# Binding a Limnobacter DUF3455 protein: side-chain choices for a minibinder

How can a helical binder cover a surface where greasy side chains lie among charged and polar groups? Burying hydrocarbon is generally favorable, but a polar group taken out of water needs a new partner. The strands and loops of this target, a DUF3455 domain-containing protein from unclassified Limnobacter, pose that problem for a 77-residue minibinder. All structures and binding effects here come from computation, not experiment.

Target sequence: MIPQKWLSIVVAFAPGLLFAQTGASQKDLPALIQVATGNSLVLETKASGTIEYRCSKAQDPLTTYKWVMVGPRADLSDQGGEKIGDYSGPPARWTHKDGSFVTGSQVAVSPNSSKNIPLQLVKTDVSGGLGALTAISYVQRVNTKGGVAPSKKCTVDNVGEKAEVKYSAEYRFWKTN

Starting binder: SEKEKAKLLAKIKAELLAQMRKLYDDFKARVEAMIKSGEHKKNPGEFIAVIKDYLKQHKEIKKQIDPIDRDENNRRI

In silico complex, binder last:
């Protein structure tokens, strides 16, 4: 038998709990990729896609061929797994299915082991359209997995070869208050 | 700005690549001259030392280029 005042307390905590949970926890992230106070988290996405590499001739006389990173292509999904947009670049561009978008430039990275692309903080260059990505100020890449250069050797025999390496990550979108 | 930083790093990389090319050209000329004169057979220890010194200096330049390459890649994704 739960008193009515306990039910009211639980309902009253819901707005405060939502407000306390509007920002993703940042204390476990490296300081360089944290978003400063005065910004609010407005969208969290899961990304699944690839990083494209190209086997290229190097300018080093002793290292004549290397994999050069070309760019990303990924699907963005909500927490329920529904596709809500795309990520591509360069230039870095997140596009929501509602037609809103944001482009940005890296301001910091932090390593996430040798097996994964780094964590990243991006500052918005352009944000456009009316929708989920309107007025985004920062994009944060966290929980990265994979996307590093292929283990296959780049040699004269495969120069010009394109390789797509699977990766996943979370992209968090922040708006300045 | 990060755009200005990227431009500066690209300029530094171009200078390091020019140093790496000059180092290689000087090394190649030295080795060719030693072979032409027969010095590589008369002083095989010095010939090996020339090669080792080149490889050491190349490695030192490459250590400076590698982080710039990594920064360029990070900015693409």
């Amino acid at each position: 038998m739960i008193p009515q005042k306990w039910l009211s307390i639980v309902v009253a905590f819901a707005p405060g709990l939502l407000f306390a949970q509007t920002g993703a926890s940042q204390k476990d992230l490296p300081a360089l990729i944290q978003v400063a106070t005065g910004n609010s988290l407005v969208l969290e996405t899961k990304a699944s896609g690839t990083i494209e590499y190209r086997c290229s001739k190097a300018q080093d006389p002793l290292t004549t061929y290397k994999w050069v990173m070309v760019g990303p292509r990924a699907d963005l999904s909500d927490q329920g797994g529904e596709k809500i947009g795309d990520y591509s670049g360069p230039p870095a561009r997140w596009t929501h299915k509602d037609g809103s978008f944001v482009t940005g430039s890296q301001v910091a990275v932090s390593p996430n082991s040798s097996k994964n692309i780094p964590l990243q903080l991006v500052k918005t260059d352009v944000s456009g359209g009316l929708g989920a990505l309107t007025a985004i100020s920062y994009v944060q890449r966290v929980n990265t997995k994979g996307g590093v250069a292929p283990s296959k050797k780049c040699t004269v025999d495969n120069v010009g070869e394109k390789a797509e390496v699977k990766y996943s990550a979370e992209y968090r979108f922040w708006k300045t208050n | 700005s990060e755009k200005e930083k990227a431009k500066l790093l690209a300029k530094i990389k171009a200078e390091l690549l020019a140093q790496m090319r000059k180092l290689y050209d000087d090394f190649k000329a030295r080795v060719e001259a030693m072979i032409k004169s027969g010095e590589h057979k008369k002083n095989p220890g010095e010939f090996i030392a020339v090669i080792k010194d080149y490889l050491k200096q190349h490695k030192e330049i490459k250590k400076q280029i590698d982080p710039i390459d990594r920064d360029e890649n990070n900015r693409r994704i």

Each design is compared with the parent sequence, meaning the best binder so far. Target residues are labelled as such; all others belong to the binder.

## R76L

Q: Could R76L weaken the interaction with the target?

A: Unlikely; it is predicted to strengthen it. At the end of helix 2, R76 only grazes the target, whereas L76 packs against target M69 and P90. These nonpolar partners probably suit a compact hydrocarbon better than a long, charged side chain. This design becomes the parent sequence.

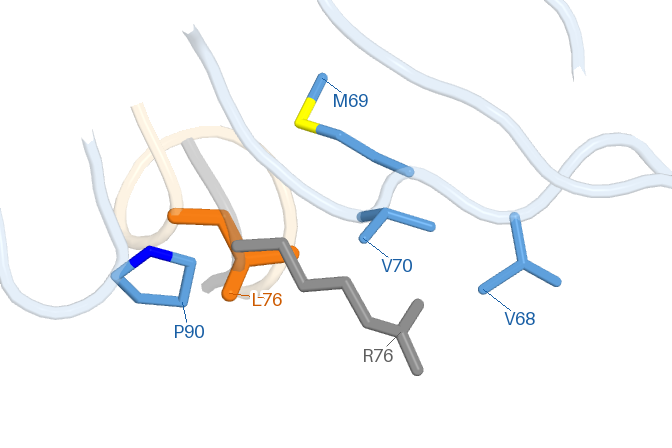
R76L, with the old side chain in gray, the new one in orange, and target V68, M69, V70 and P90 in blue. Throughout, dashed lines are the polar contacts of just the one model drawn; the discussion ignores those that don't recur across predictions.

## R21Q/Y54F/P67A

Q: Does R21Q/Y54F/P67A leave the binder binding the target better or worse than the parent sequence?

A: Better, by prediction. F54 in helix 2 keeps tyrosine's packing on target L62, and Y24 in helix 1 now reaches that leucine too. Q21 brushes target P61, while position 67 makes no lasting contact either way. Removing the hydroxyl may favor packing around this loop, but no substitution is isolated. All three are carried forward.

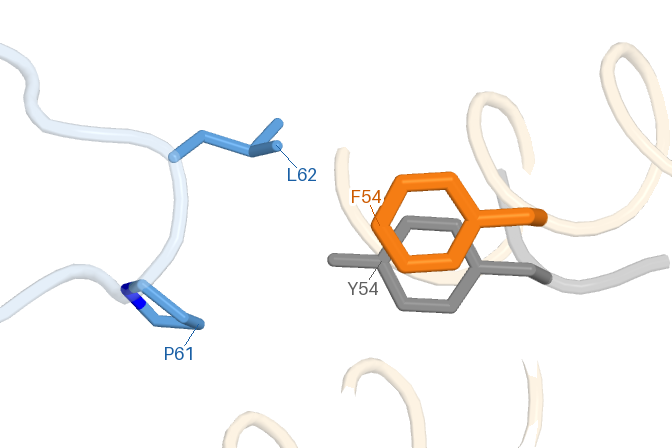
Y54F beside target P61 and L62.

## L17M/H58N/R75K

Q: If L17M/H58N/R75K went into the binder, would the complex be more or less stable?

A: Much less stable, in the model. H58 hydrogen-bonds to target D60 and rests against target L62; the smaller asparagine loses the bond and most of that packing. M17 and K75 still meet target Q59 and Q106, respectively, but E2 leaves target V107. Either site could contribute, and the parent sequence stays.

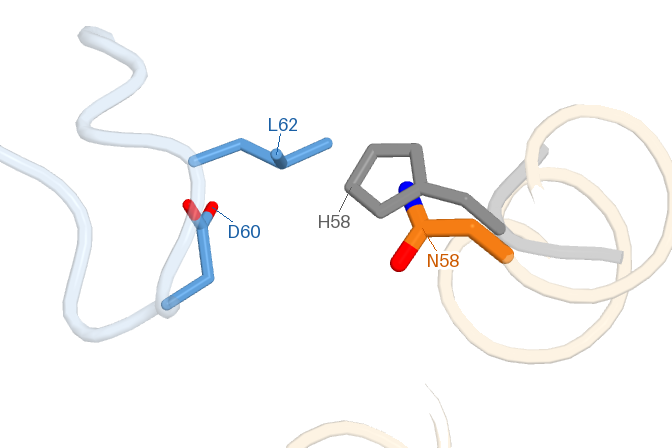
H58N near target D60 and L62.

## Q21M/F54Y/N73L

Q: Is this binder improved by Q21M/F54Y/N73L?

A: It appears not; predicted binding worsens sharply. M21 settles onto target P61, while Y54 and L73 retain contact with target L62 and M69, respectively. The losses lie elsewhere: Y24 leaves target L62, H58 loses its bond to target D60, and N74 leaves target V109. Restoring the hydroxyl may disturb the fit, though the other substitutions could too.

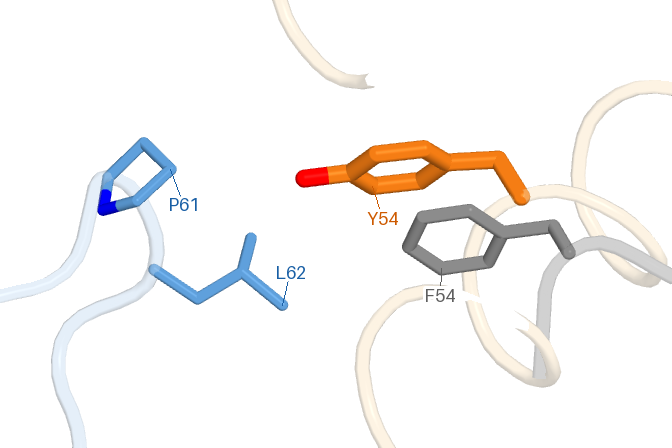
F54Y with target P61 and L62.

## R75N

Q: Could R75N weaken the interaction with the target?

A: Yes, it is expected to. Like arginine, asparagine lies against target Q106, but E2 loses its contact with target V107. The longer arginine may help position the start of helix 1 against this strand.

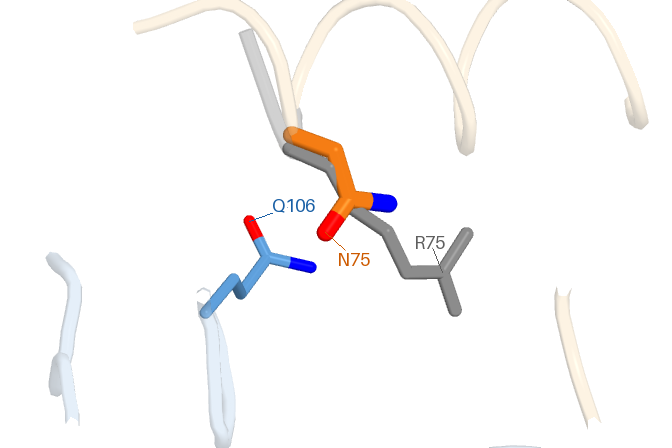
R75N by target Q106, with the old binder laid onto the new pose.

## F54V/N73D/R75I

Q: With F54V/N73D/R75I, does the binder hold the target better or worse than the parent sequence does?

A: Far worse, as modelled. F54, N73 and R75 normally meet target L62, M69 and Q106, respectively. This design has no reliable placement, so its contacts cannot explain the result. Valine and isoleucine both branch close to the backbone, which may fit helix 2 poorly.

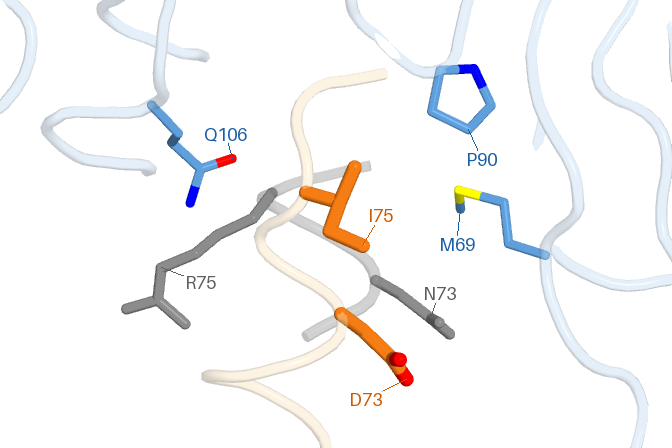
R75I and N73D with target M69, P90 and Q106.

## Q21E/N74S/I77L

Q: Would Q21E/N74S/I77L make the complex more or less stable?

A: About equally stable, by prediction. Like isoleucine, the terminal L77 nestles among target I51, M69, P72 and I117 and keeps a backbone hydrogen bond with target Y87, though contact with target R141 disappears. S74 trades packing on target V109 and a backbone bond with target Q120 for a hydrogen bond to target Q106, which R75 leaves. Position 21 remains peripheral. Preserved nonpolar packing may explain the tolerance, but the substitutions are not kept.

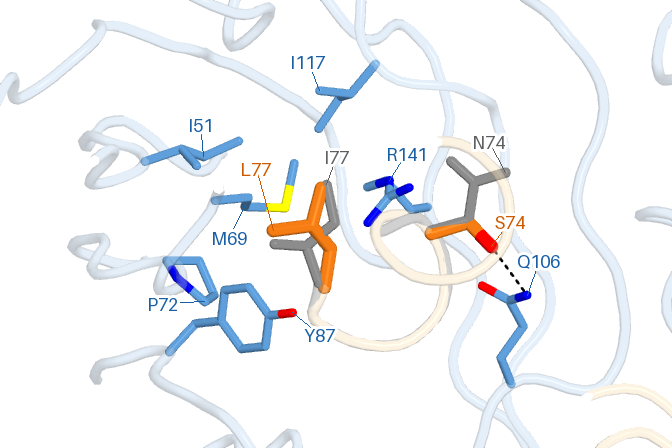
I77L and N74S among target I51, M69, P72, Y87, Q106, I117 and R141.

## F54M/N73E/I77Q

Q: Does F54M/N73E/I77Q improve this binder?

A: Apparently not; computed binding is far weaker. Q77 hydrogen-bonds to target R141 but gives up packing on it and on target I51 and P72. M54 and E73 retain their partners, and R75 adds a backbone bond with target Q106. A polar amide in a largely greasy pocket is a plausible cause, although it is not tested alone.

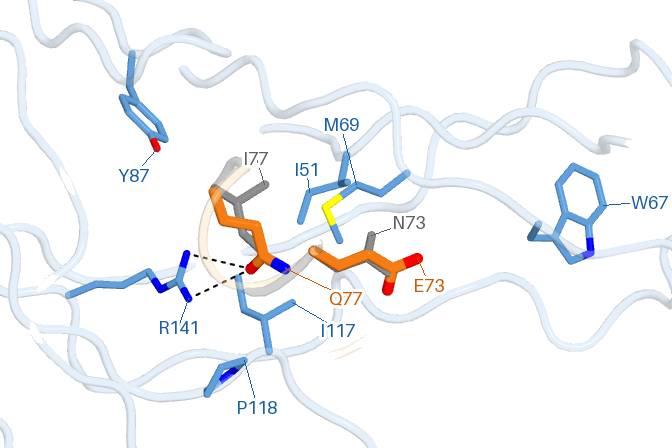
I77Q and N73E with target I51, W67, M69, Y87, I117, P118 and R141.

## F54M/H58F/N74Y

Q: Could F54M/H58F/N74Y weaken the interaction?

A: Yes, a large loss is predicted. The binding arrangement becomes too uncertain to read contacts from. Phenylalanine cannot reproduce the H58 hydrogen bond to target D60, but changing the side chains that cover target L62 and V109 may matter as well.

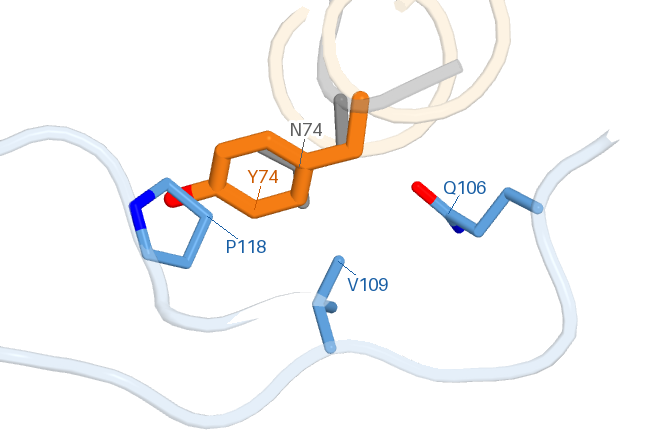
N74Y near target Q106, V109 and P118, with the variant laid onto the earlier design's pose.

## N74W

Q: Does N74W leave the binder binding the target better or worse than the parent sequence?

A: Neither; modelled binding looks about equal. Tryptophan preserves asparagine's packing on target V109 and its backbone bond with target Q120, and also reaches target M69, I117 and P118. The broader contact brings no clear gain, so N74 stays.

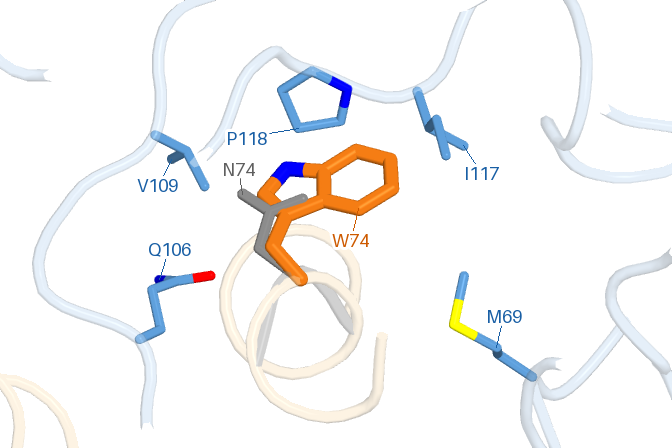
N74W among target M69, Q106, V109, I117 and P118.

## E2D/M20L/N73D

Q: With E2D/M20L/N73D in the binder, would the complex be more or less stable?

A: It is expected to be about equally stable. D2 still touches target V107 and adds a hydrogen bond to target Q106. L20 covers target D60 and P61 as methionine does, D73 stays on target M69, and K62 gains a salt bridge with target D60. These similarly sized replacements seem tolerated together, but are not adopted.

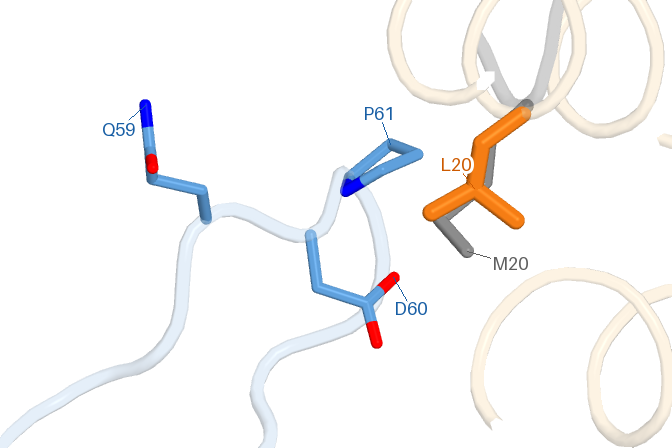
M20L beside target Q59, D60 and P61.

## E2K/M20K/N74Q

Q: Is the binder improved by E2K/M20K/N74Q?

A: It appears not; predicted binding falls steeply. No dependable structure shows what replaces the packing of E2 on target V107, M20 on target D60 and P61, or N74 on target V109. Burying lysine's charge against the proline could be costly despite the nearby aspartate, but the cause is unresolved.

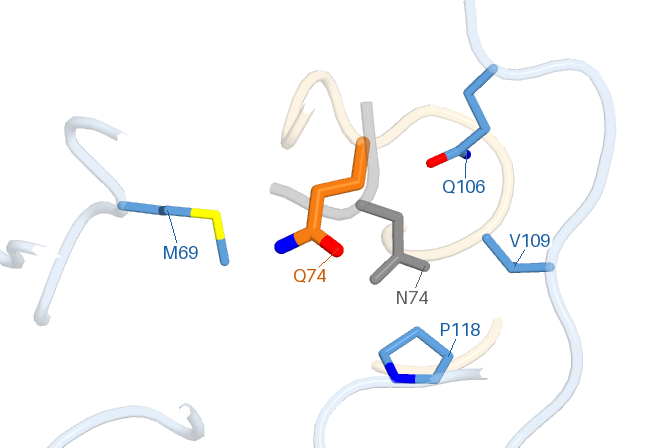
N74Q with target M69, Q106, V109 and P118.

## N74Y

Q: Could N74Y alone weaken the interaction?

A: Yes, greatly, according to the model. Tyrosine keeps the backbone bond with target Q120 and reaches target M69, I117 and P118, but leaves target V109. Meanwhile, L76 loses target M69, and I77 loses packing on target I51 and R141. Since the larger tryptophan is tolerated, bulk alone is unlikely to be the explanation; tyrosine's shape or hydroxyl may displace the binder's tail.

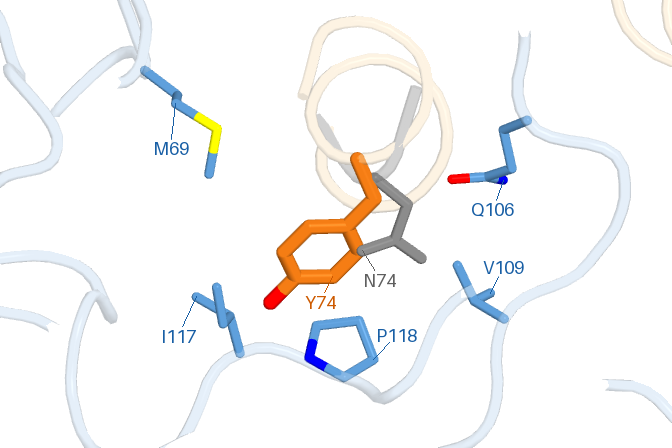
N74Y among target M69, Q106, V109, I117 and P118.

## K13A/Y24F/K62V

Q: Does K13A/Y24F/K62V leave the binder binding the target better or worse than the parent sequence?

A: Much worse, by prediction. In the parent sequence, Y24 lies against target P61 and L62, while K13 and K62 only skim target Q59 and D60, respectively. This design cannot be placed reliably, so contacts do not reveal whether the missing hydroxyl or the replaced lysines matter.

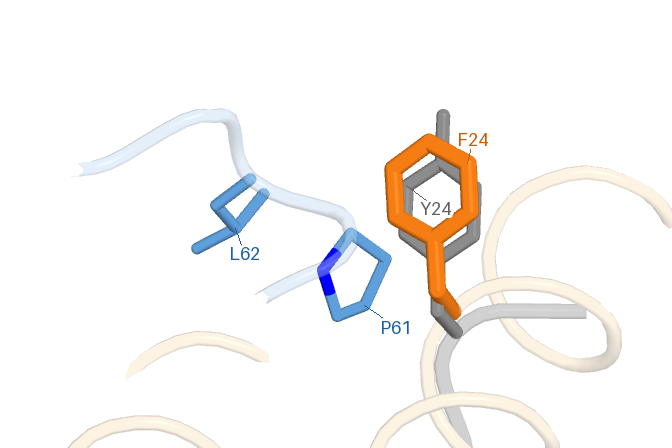
Y24F by target P61 and L62, with the variant laid onto the earlier design's pose.

## R75I

Q: If R75I alone went in, would the complex be more or less stable?

A: Far less stable, as computed. Arginine packs along target Q106, whereas isoleucine yields no trustworthy arrangement. A branched hydrocarbon probably suits this polar neighbor poorly, consistent with asparagine's smaller penalty. This substitution could be enough to explain the F54V/N73D/R75I result.

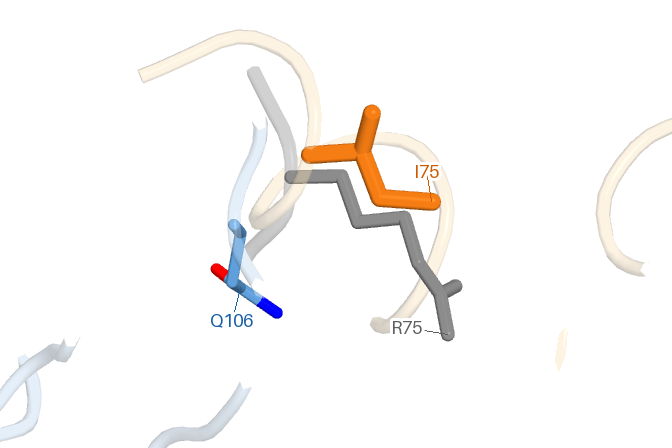
R75I beside target Q106.

## E2K

Q: Is this binder improved by E2K?

A: It appears not; predicted binding worsens. Near the start of helix 1, lysine exchanges glutamate's packing on target V107 for a hydrogen bond to target S105. Aspartate retains that packing in a tolerated design, which suggests that this position prefers an acid.

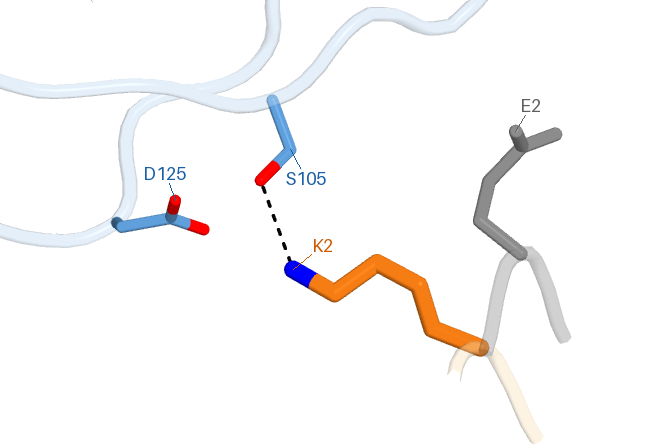
E2K near target S105 and D125, with the old binder laid onto the new pose.

## What this target wants from a binder

The best design carries R21Q/Y54F/P67A/R76L. It is predicted to bind far better than the starting binder, with a confidently modelled interface.

Final binder: SEKEKAKLLAKIKAELLAQMQKLYDDFKARVEAMIKSGEHKKNPGEFIAVIKDFLKQHKEIKKQIDAIDRDENNRLI

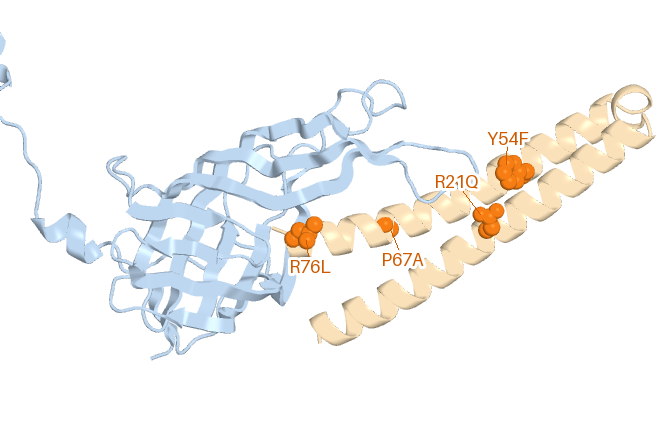
The final complex, with the target in pale blue, the binder in pale orange, and side chains that differ from the start as orange spheres.

The predictions favor a nonpolar tail: leucine at 76 against target M69 and P90, and isoleucine, or possibly leucine, at 77 among target I51, M69, P72 and I117. Backbone hydrogen bonds with target Y87, R141 and Q120 accompany this packing. Nearby, they favor arginine at 75, asparagine or tryptophan at 74, and an acid at 2. S74 and D73 are tolerated in combinations, while D69, which pairs with target K66, is untested.

Around the target loop from Q59 to L62, the favored arrangement combines packing by L17, M20, Y24 and F54 with a hydrogen bond from H58 to target D60. These preferences are less certain because they rest on combined substitutions.

The predictions argue most directly against isoleucine or asparagine at 75, tyrosine at 74 and lysine at 2. More tentatively, they discourage a polar side chain at 77 and replacing H58.